# Reshaping a minibinder against a putative nickel-responsive regulator

The surface this binder covers is the face of a β-sheet on a putative nickel-responsive regulator from the Terrabacteria group. Leucine, isoleucine and valine side chains make much of it greasy, and an edge strand offers backbone hydrogen bonds. All structures and outcomes here are computed, so they are plausible but untested by experiment.

Target: MALERFGVSMDGELLARFDELVQRQGFPNRSEALRDLVRSALVAADWLDDAAQVLGIISLVYDHHQRDLVQQLLALQHDSGAEVICTTHVHLDHRYCLEVLLARGQAADVRQLAQRLHALRGIARGELSMSPVSASGSHRRRADEEPATAHTHAHQHS

Starting binder: SSSRGTKMKNSDDIIVEIIFFSDDGENRFSIYVYIRDGDKWKLIALFFRFPFKLPEDDDDPKVDIRIR

In silico complex, binder last:
């Protein structure tokens, strides 16, 4: 696929913030970061084909006292055409939990899963973010090491 | 000024990092996910600034991460 070139001008403050994002997210350069942002924006604007492969992050804030809600969440995940590969559960307070699902599959399937989850009774807030998955020269290879970005600040406790 | 904490869990193909911020008396978090892409990790940033209240006076937010 041939690459096209174009120029972009930004004010210095915006560019500095963009460069911080590029570094924090581990992109090798501005061009790679920009391409990823553009792909994500096109998904958000529904410009991608429903069959496009995506990686989605579905968040739910819900009342954990709501009866049967957790079982309904699990049932929808199992019945989905999207593959839920990771869940993160955060206890926010006495009443509310945050559940974050990482799902992959076709954009239509991921969107449908998010819509169904967000429509359940007891969901106080829901969000979906999707990013297209690039098939750039896939290589099966074990990770030599995990990113060295894991860090802990010892001042978590008061 | 602000304090920052991190919760992290990983597998062969996935790393999940949750960054907690305490700033001006507000607690917020962001979630970052890294996915294996060949011999590199691809970062997918989810910035989710959600206020939360810590349970009682002695704990970090309780987080449970499950990778399938």

The 68-residue binder lays its third and fourth strands across target residues including L55, I57, L98 and V100, while its fifth strand pairs with the target's edge, from I85 to H91. Each candidate is built on the best design so far, the incumbent, and its swaps are kept only if it takes that place.

## 1. D12P

Binder D12 sits in a loop and has no lasting contact with the target. The candidate comes out behind in the prediction, and the model cannot place it with confidence. Proline restricts the backbone and removes an amide hydrogen, so it may disturb a turn that organizes the binder's sheet.

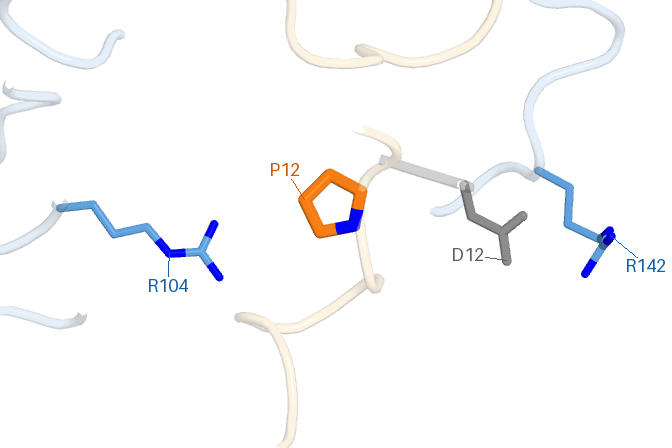
D12P overlaid on the earlier pose near target R104 and R142, with the old side chain gray, the new one orange and target residues blue. Dashes in these pictures mark polar contacts in a single prediction; the discussion ignores those that don't recur across predictions.

## 2. R36H

R36, on the binder's third strand, is also free of steady contact. The prediction is essentially unchanged, so the starting design stays. The pose shifts and histidine rests against target R142, a contact that seems to add little.

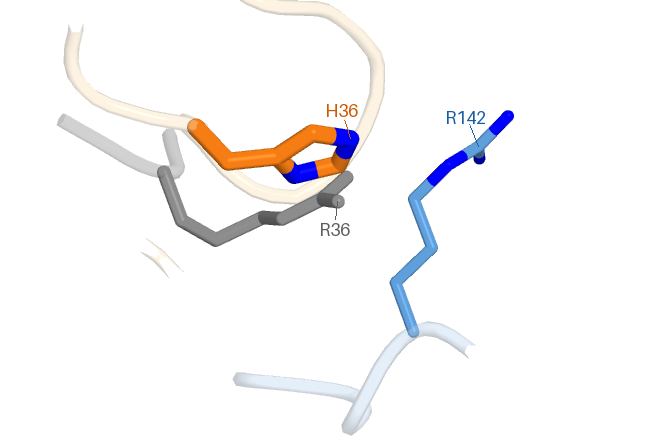
R36H beside target R142, with the old binder laid onto the new pose.

## 3. T6I/I44L/I65T

Binder T6 has no regular partner, I44 lies against target L55, and I65 against target T88. Together the swaps come out ahead in the prediction and are kept.

In a shifted pose, L44 spreads over the target's L55, G56, I57 and S131, I6 grazes its V90, and T65 stays on its T88. Binder N10 also gains a hydrogen bond to T88, while binder F48 leaves target L98. Leucine's wider coverage is an attractive explanation, though the swaps cannot be separated.

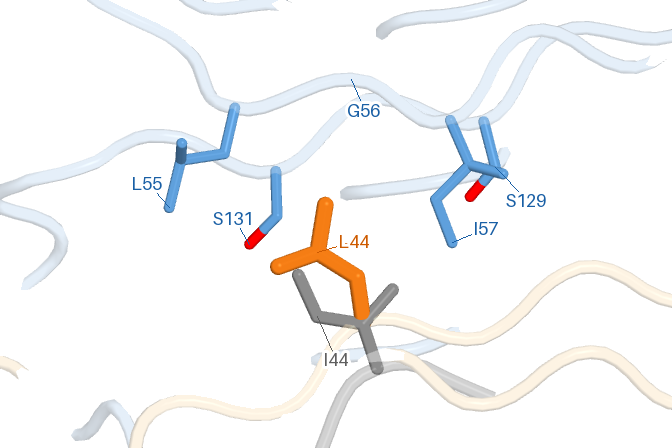
I44L with target L55, G56, I57, S129 and S131.

## 4. P61L/R68N

Binder P61 touches target V90. The terminal R68 hydrogen-bonds to target Q77, lies against V84 and I85, and pairs with the I85 backbone. This pair comes out ahead in the prediction and becomes the incumbent.

L61 meets target L92. N68 keeps the backbone pairing and trades the Q77 bond for one to the target's V84 backbone. A short polar side chain may finish the strand pairing more neatly, or leucine may supply the gain. Some contacts with the target's tail disappear, including a salt bridge from binder D37 to R140.

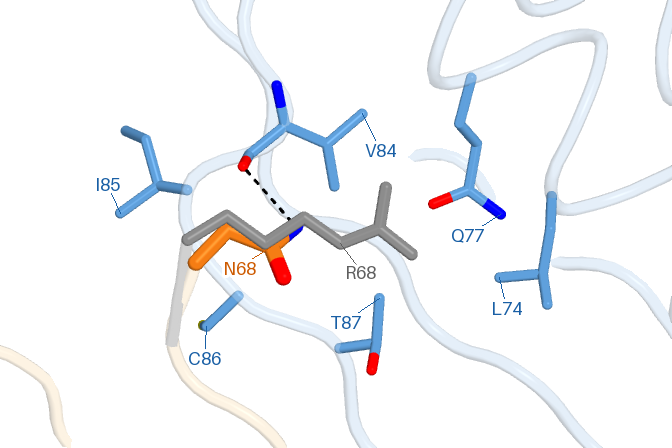
R68N with target L74, Q77 and V84 through T87.

## 5. I35F/R49N/D64E

Binder I35 contacts target L55 and L102, while R49 and D64 make backbone hydrogen bonds with target R125 and H89, respectively. The prediction puts the candidate ahead, and all three swaps carry forward.

The pose moves, and F35 spans target L55 and V133. E64 keeps its backbone bond, and N49 only brushes R125. Elsewhere, binder I31 gains target I57, binder K9 forms a salt bridge with target E146, and binder N10 loses its bond to T88. The ring plausibly suits this hydrophobic patch, but too much changes to credit it alone.

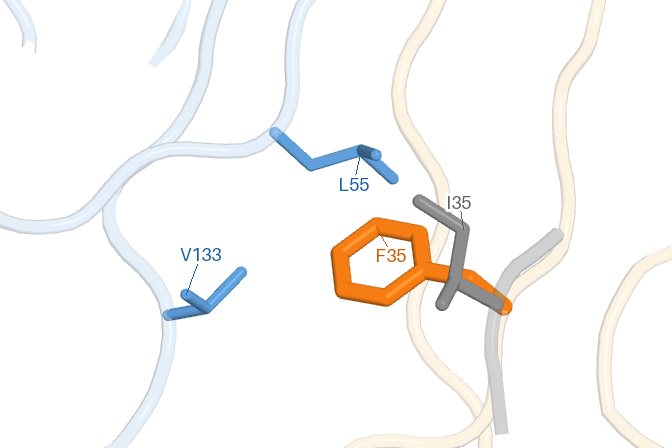
I35F with target L55 and V133, the old binder laid onto the new pose.

## 6. F20L/F47K

F20, on the binder's second strand, leans on target L92, and F47 has no steady partner. The candidate comes out ahead in the prediction and takes over.

L20 makes only glancing contact with L92, and K47 stays clear of the target, so added contact does not explain the gain. Leucine may ease crowding, or lysine may better suit a position outside the interface.

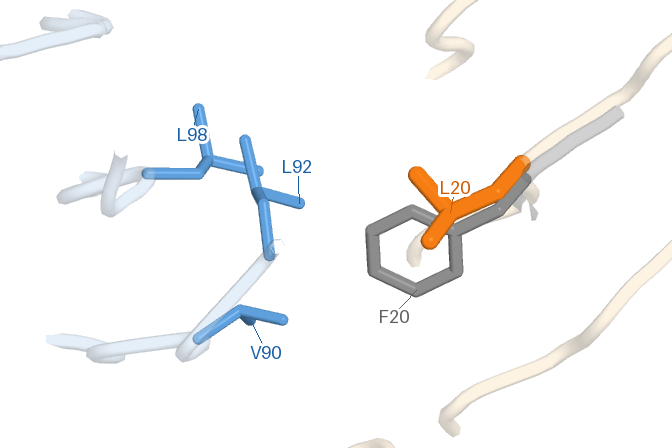
F20L near target V90, L92 and L98.

## 7. F50Y

Binder F50 nestles among target V61, Y96, A124 and R125. With tyrosine there, the design falls behind in the prediction. Of those partners, only V61 remains. The sole chemical difference is a hydroxyl, which probably finds too little room or no good hydrogen-bond partner and displaces the ring.

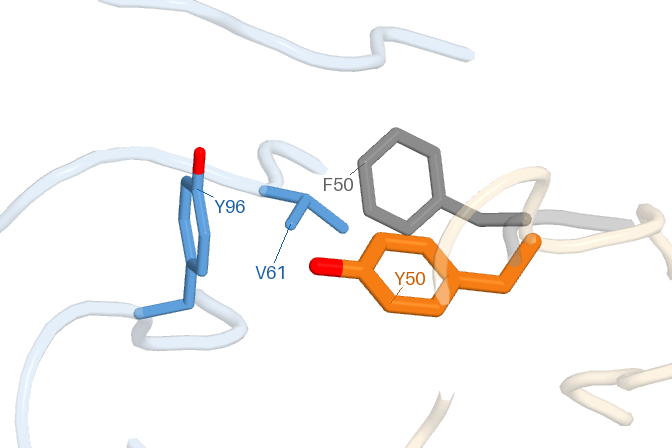
F50Y with target V61 and Y96, the old binder laid onto the new pose.

## 8. K7Y/N10D/F48W/L61Y

Binder K7 skims target A150, N10 touches C86, and L61 now rests on V90. Binder F48 covers the target's S59, V61, R125 and E127. This combination comes out far behind in the prediction.

W48 keeps those neighbors and adds a hydrogen bond to S59, while Y7 lies on A150, D10 on C86 and Y61 on L92. These contacts give no clear reason for so large a drop. Burying a charge beside C86 or forcing in larger rings could each be costly.

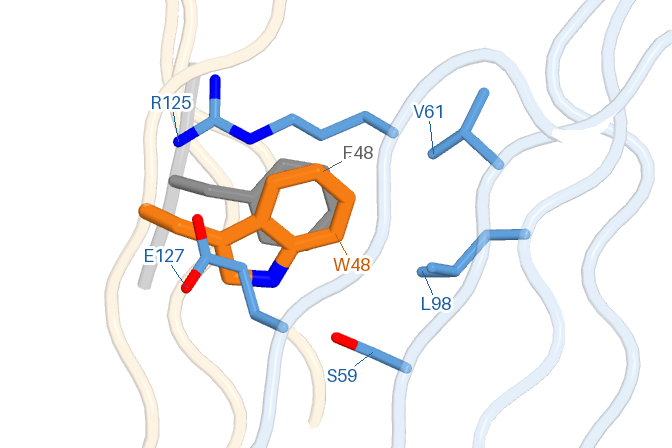
F48W among target S59, V61, L98, R125 and E127.

## 9. R28E/F35G

Binder R28 has no stable contact, whereas F35 covers target L55 and V133. The prediction leaves this candidate far behind the incumbent.

Neither new residue engages the target. Binder D37 loses its hydrogen bond to target S134, and new bonds from binder K42 to target S131 and P132 do not compensate. Glycine is the likelier culprit, since it uncovers a hydrophobic patch and favors strands poorly, although the charge reversal may contribute.

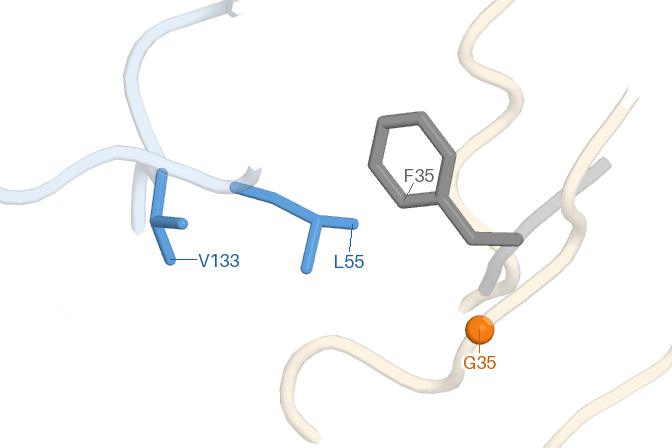
F35G with target L55 and V133.

## 10. K40L/W41Y/L43H

Of these fourth-strand binder residues, only W41 engages the target, lying on E146 and P147 in its tail and hydrogen-bonding to the E145 backbone. The trio comes out behind in the prediction.

None of the replacements holds a contact. The pose also shifts, taking binder L44 off target L55 and binder L61 off V90. The cost may come from the lost tryptophan contacts or from this wider loosening.

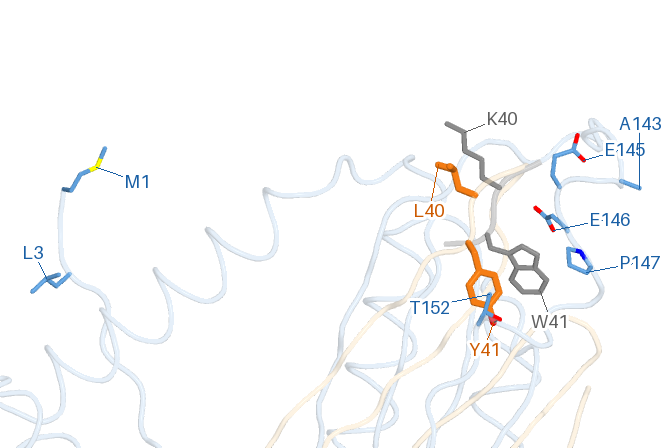
W41Y and K40L, with target residues including M1, L3, E145, E146 and P147.

## 11. N10V

N10, on the binder's first strand, sits against target C86. Valine comes out ahead in the prediction and joins the incumbent. Its partner is still C86, so the gain probably reflects better-matched chemistry: valine favors strands and can lie against cysteine without burying a polar amide.

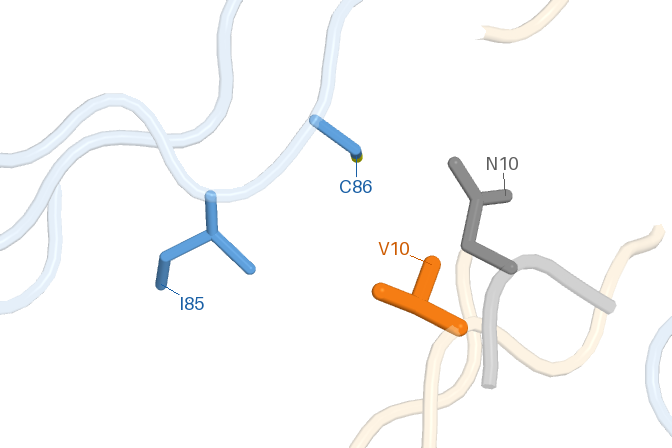
N10V beside target I85 and C86.

## 12. S3G/L20F

Binder S3 has no persistent contact, and L20 lightly touches target V90 and L92. In the prediction, the candidate ends up behind.

G3 remains unengaged, the restored phenylalanine presses on V90, and a shifted pose brings binder R28 near the like-charged target R17. Together with candidate 6, this suggests that leucine fits position 20 better, though both comparisons include another swap.

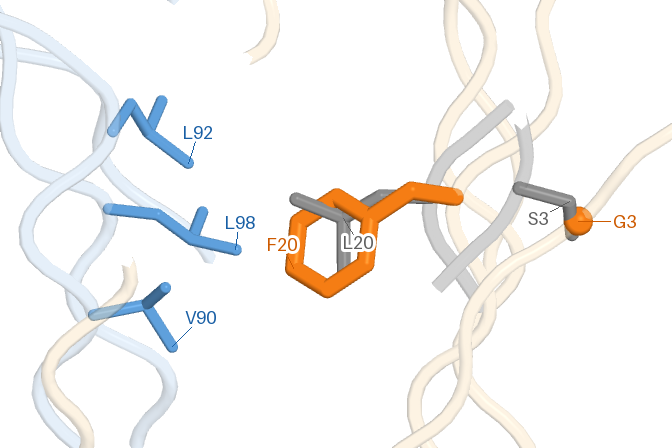
L20F and S3G, with target V90, L92 and L98 and the old binder laid onto the new pose.

## 13. G5V/K62P

Binder G5 makes no steady contact, and K62 shares a backbone hydrogen bond with target H91. The prediction comes out about level, so neither swap is kept. V5 finds no partner, while P62 retains the bond and rests against H91. Proline cannot donate a backbone hydrogen bond, so this one presumably uses its carbonyl.

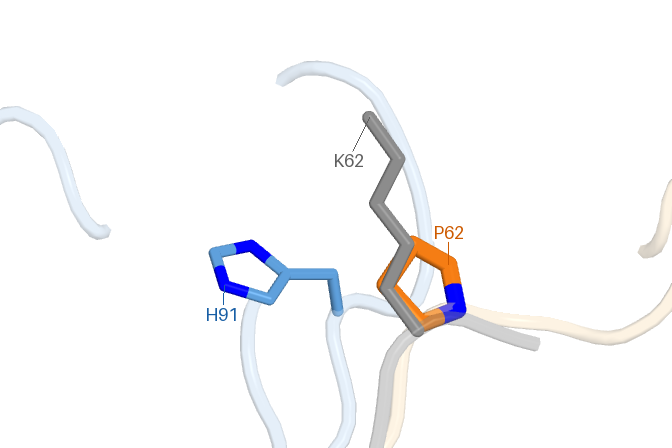
K62P beside target H91.

## 14. L44F/F48H/D58E/K62R

Binder L44 covers target L55 through I57 and S129 through S131. F48 lies on the target's S59, V61, R125 and E127, K62 pairs with its H91, and D58 is unengaged. The set comes out behind in the prediction.

In an altered pose, F44 keeps leucine's partners, R62 keeps the pairing and leans on H91, and E58 remains free. H48 hydrogen-bonds to S59 but loses V61. Trading hydrophobic cover for a polar bond may hurt, as may the extra bulk at 44.

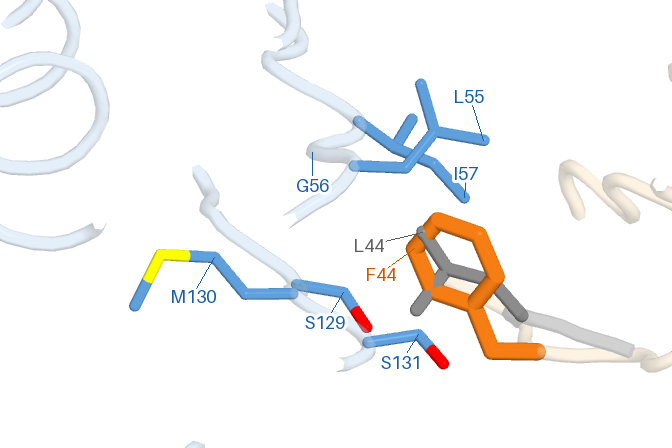
L44F with target L55 through I57 and S129 through S131, the old binder laid onto the new pose.

## 15. I14L/A45Y/R66K

Binder I14 touches target I85 and L102, while A45 and R66 bond through their backbones to target S129 and T87, respectively. The prediction barely changes, and the incumbent stands. The pose shifts and L14 keeps only L102, but both backbone bonds survive, as one might expect for interactions that need no particular side chain.

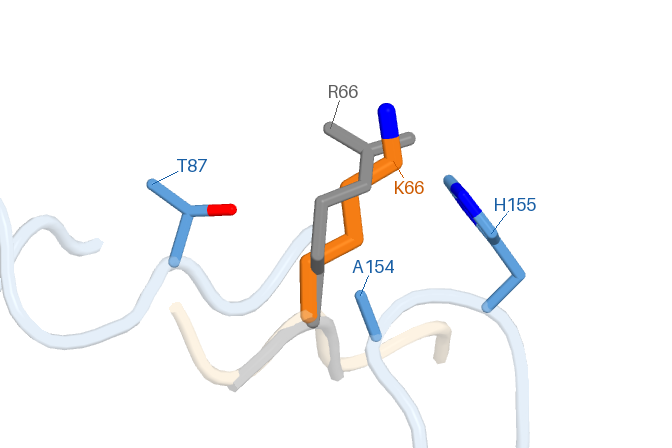
R66K with target T87, A154 and H155, the old binder laid onto the new pose.

## 16. E56H/E64Y

Binder E56 is an unengaged loop residue, and E64 pairs with the backbone of target H89. This candidate comes out neither ahead nor behind in the prediction and is set aside. H56 stays free, while Y64 keeps the pairing and adds side-chain contact with H89 in a shifted pose. Again the backbone seems to do the useful work.

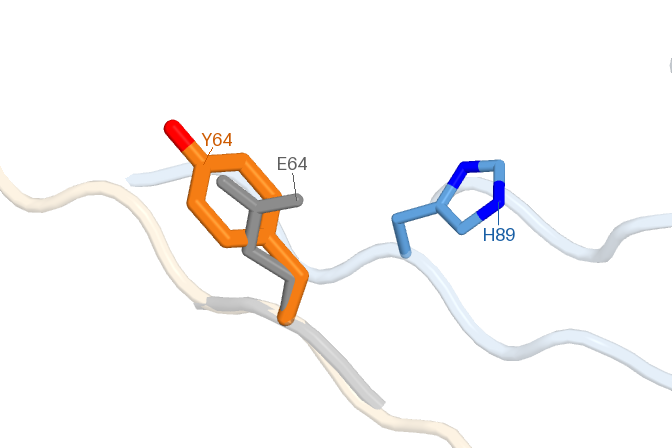
E64Y beside target H89, with the old binder laid onto the new pose.

## 17. G5V/M8I/F29I/E56D

Binder M8 rests on target T88, and F29 on V61, L92 and L98. G5 and E56 have no regular partners. The candidate moves ahead in the prediction, making it the new incumbent.

I8 stays on T88, I29 keeps only L98, and V5 and D56 remain unengaged. Binder K62 gains contact with target H91, while binder I14 leaves I85. The contacts alone do not account for the improvement, but the new β-branched side chains may steady the binder's strands.

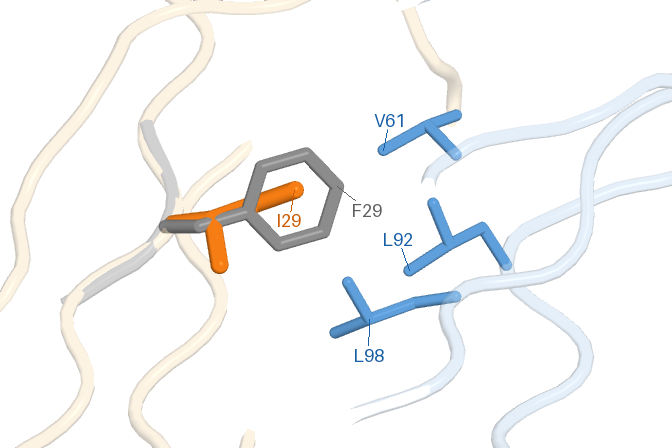
F29I near target V61, L92 and L98.

## 18. V33F/F48Y/K62N/I67F

Binder V33 sits on target I57 and L102, and F48 on S59, V61, R125 and E127. Binder K62 pairs with and touches target H91, while I67 grazes I85 and C86. These swaps come out behind in the prediction.

Each replacement keeps the same neighbors, and Y48 adds a hydrogen bond to S59. However, binder L44 comes off target L55, and binder D37 off S134. The larger rings may prop the sheets apart.

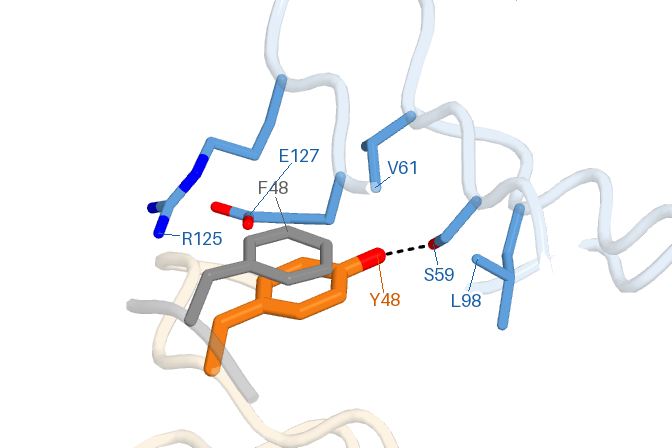
F48Y among target S59, V61, L98, R125 and E127.

## 19. F48I/R66T

Binder F48 again starts on target S59, V61, R125 and E127, and R66 pairs with the backbone of target T87. The prediction is roughly a tie, leaving the incumbent in place. I48 keeps only R125 and E127, and T66 preserves the backbone bond. An aromatic ring thus seems dispensable at 48, unless threonine is offsetting a loss.

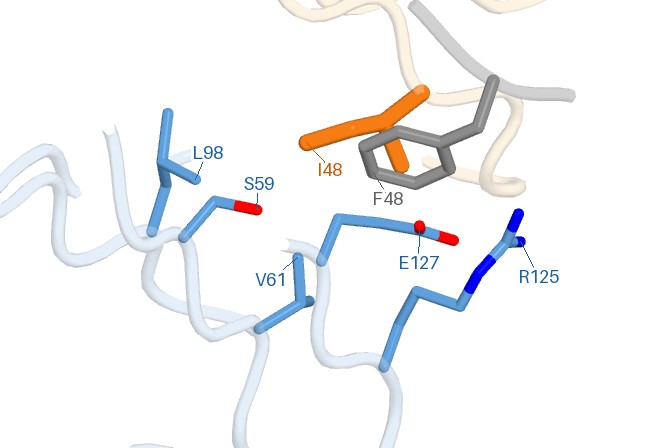
F48I near target S59, V61, L98, R125 and E127.

## What this target wants

The best design is candidate 17, which comes out far ahead of the start in the prediction and has a confidently modelled interface.

Final binder: SSSRVIKIKVSDDIIVEIILFSDDGENRISIYVYFRDGDKWKLLALKFNFPFKLPDDDDDLKVETRIN

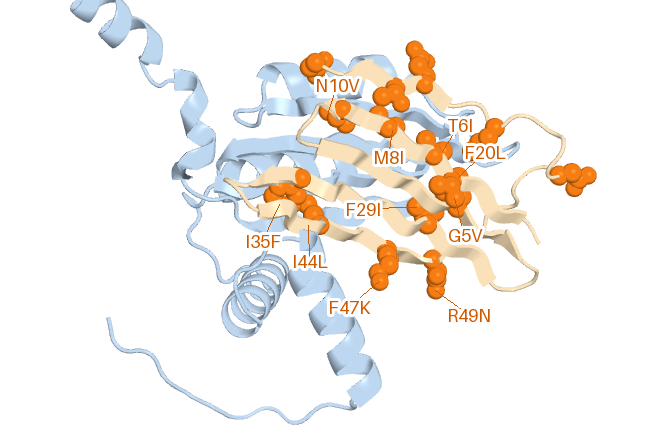
The final complex, with the target pale blue, the binder pale orange and side chains that differ from the start shown as orange spheres.

The predictions favor a hydrophobic sheet secured by backbone hydrogen bonds. Binder positions 62, 64, 66 and 68 pair with target H91, H89, T87 and I85, while 45 and 49 bond to target S129 and R125. Side chains can vary at 45 and from 62 to 66 at the pairing positions, apparently because the main chain carries the interaction.

Across the face, the favored design uses compact aliphatic residues. Binder I6, I8 and V10 meet target V90, T88 and C86, with valine at 10 supported by a swap made alone. Binder L20, I29, I31 and V33 cover target L92, L98, V100, I57 and L102, and binder L44 and L46 lie between the target's I57 and S129 strands. Phenylalanine suits position 35, over target L55 and V133, and position 50, by target V61 and Y96. Position 48 appears to accept phenylalanine or isoleucine.

The predictions argue most directly against proline at 12 and tyrosine at 50. From combined swaps, they also caution against glycine at 35, losing W41, and larger rings at 20, 33 or 44. Every candidate that hydrogen-bonds to target S59 from position 48 falls behind, although each carries other swaps, so an extra bond here is no assurance of stronger predicted binding.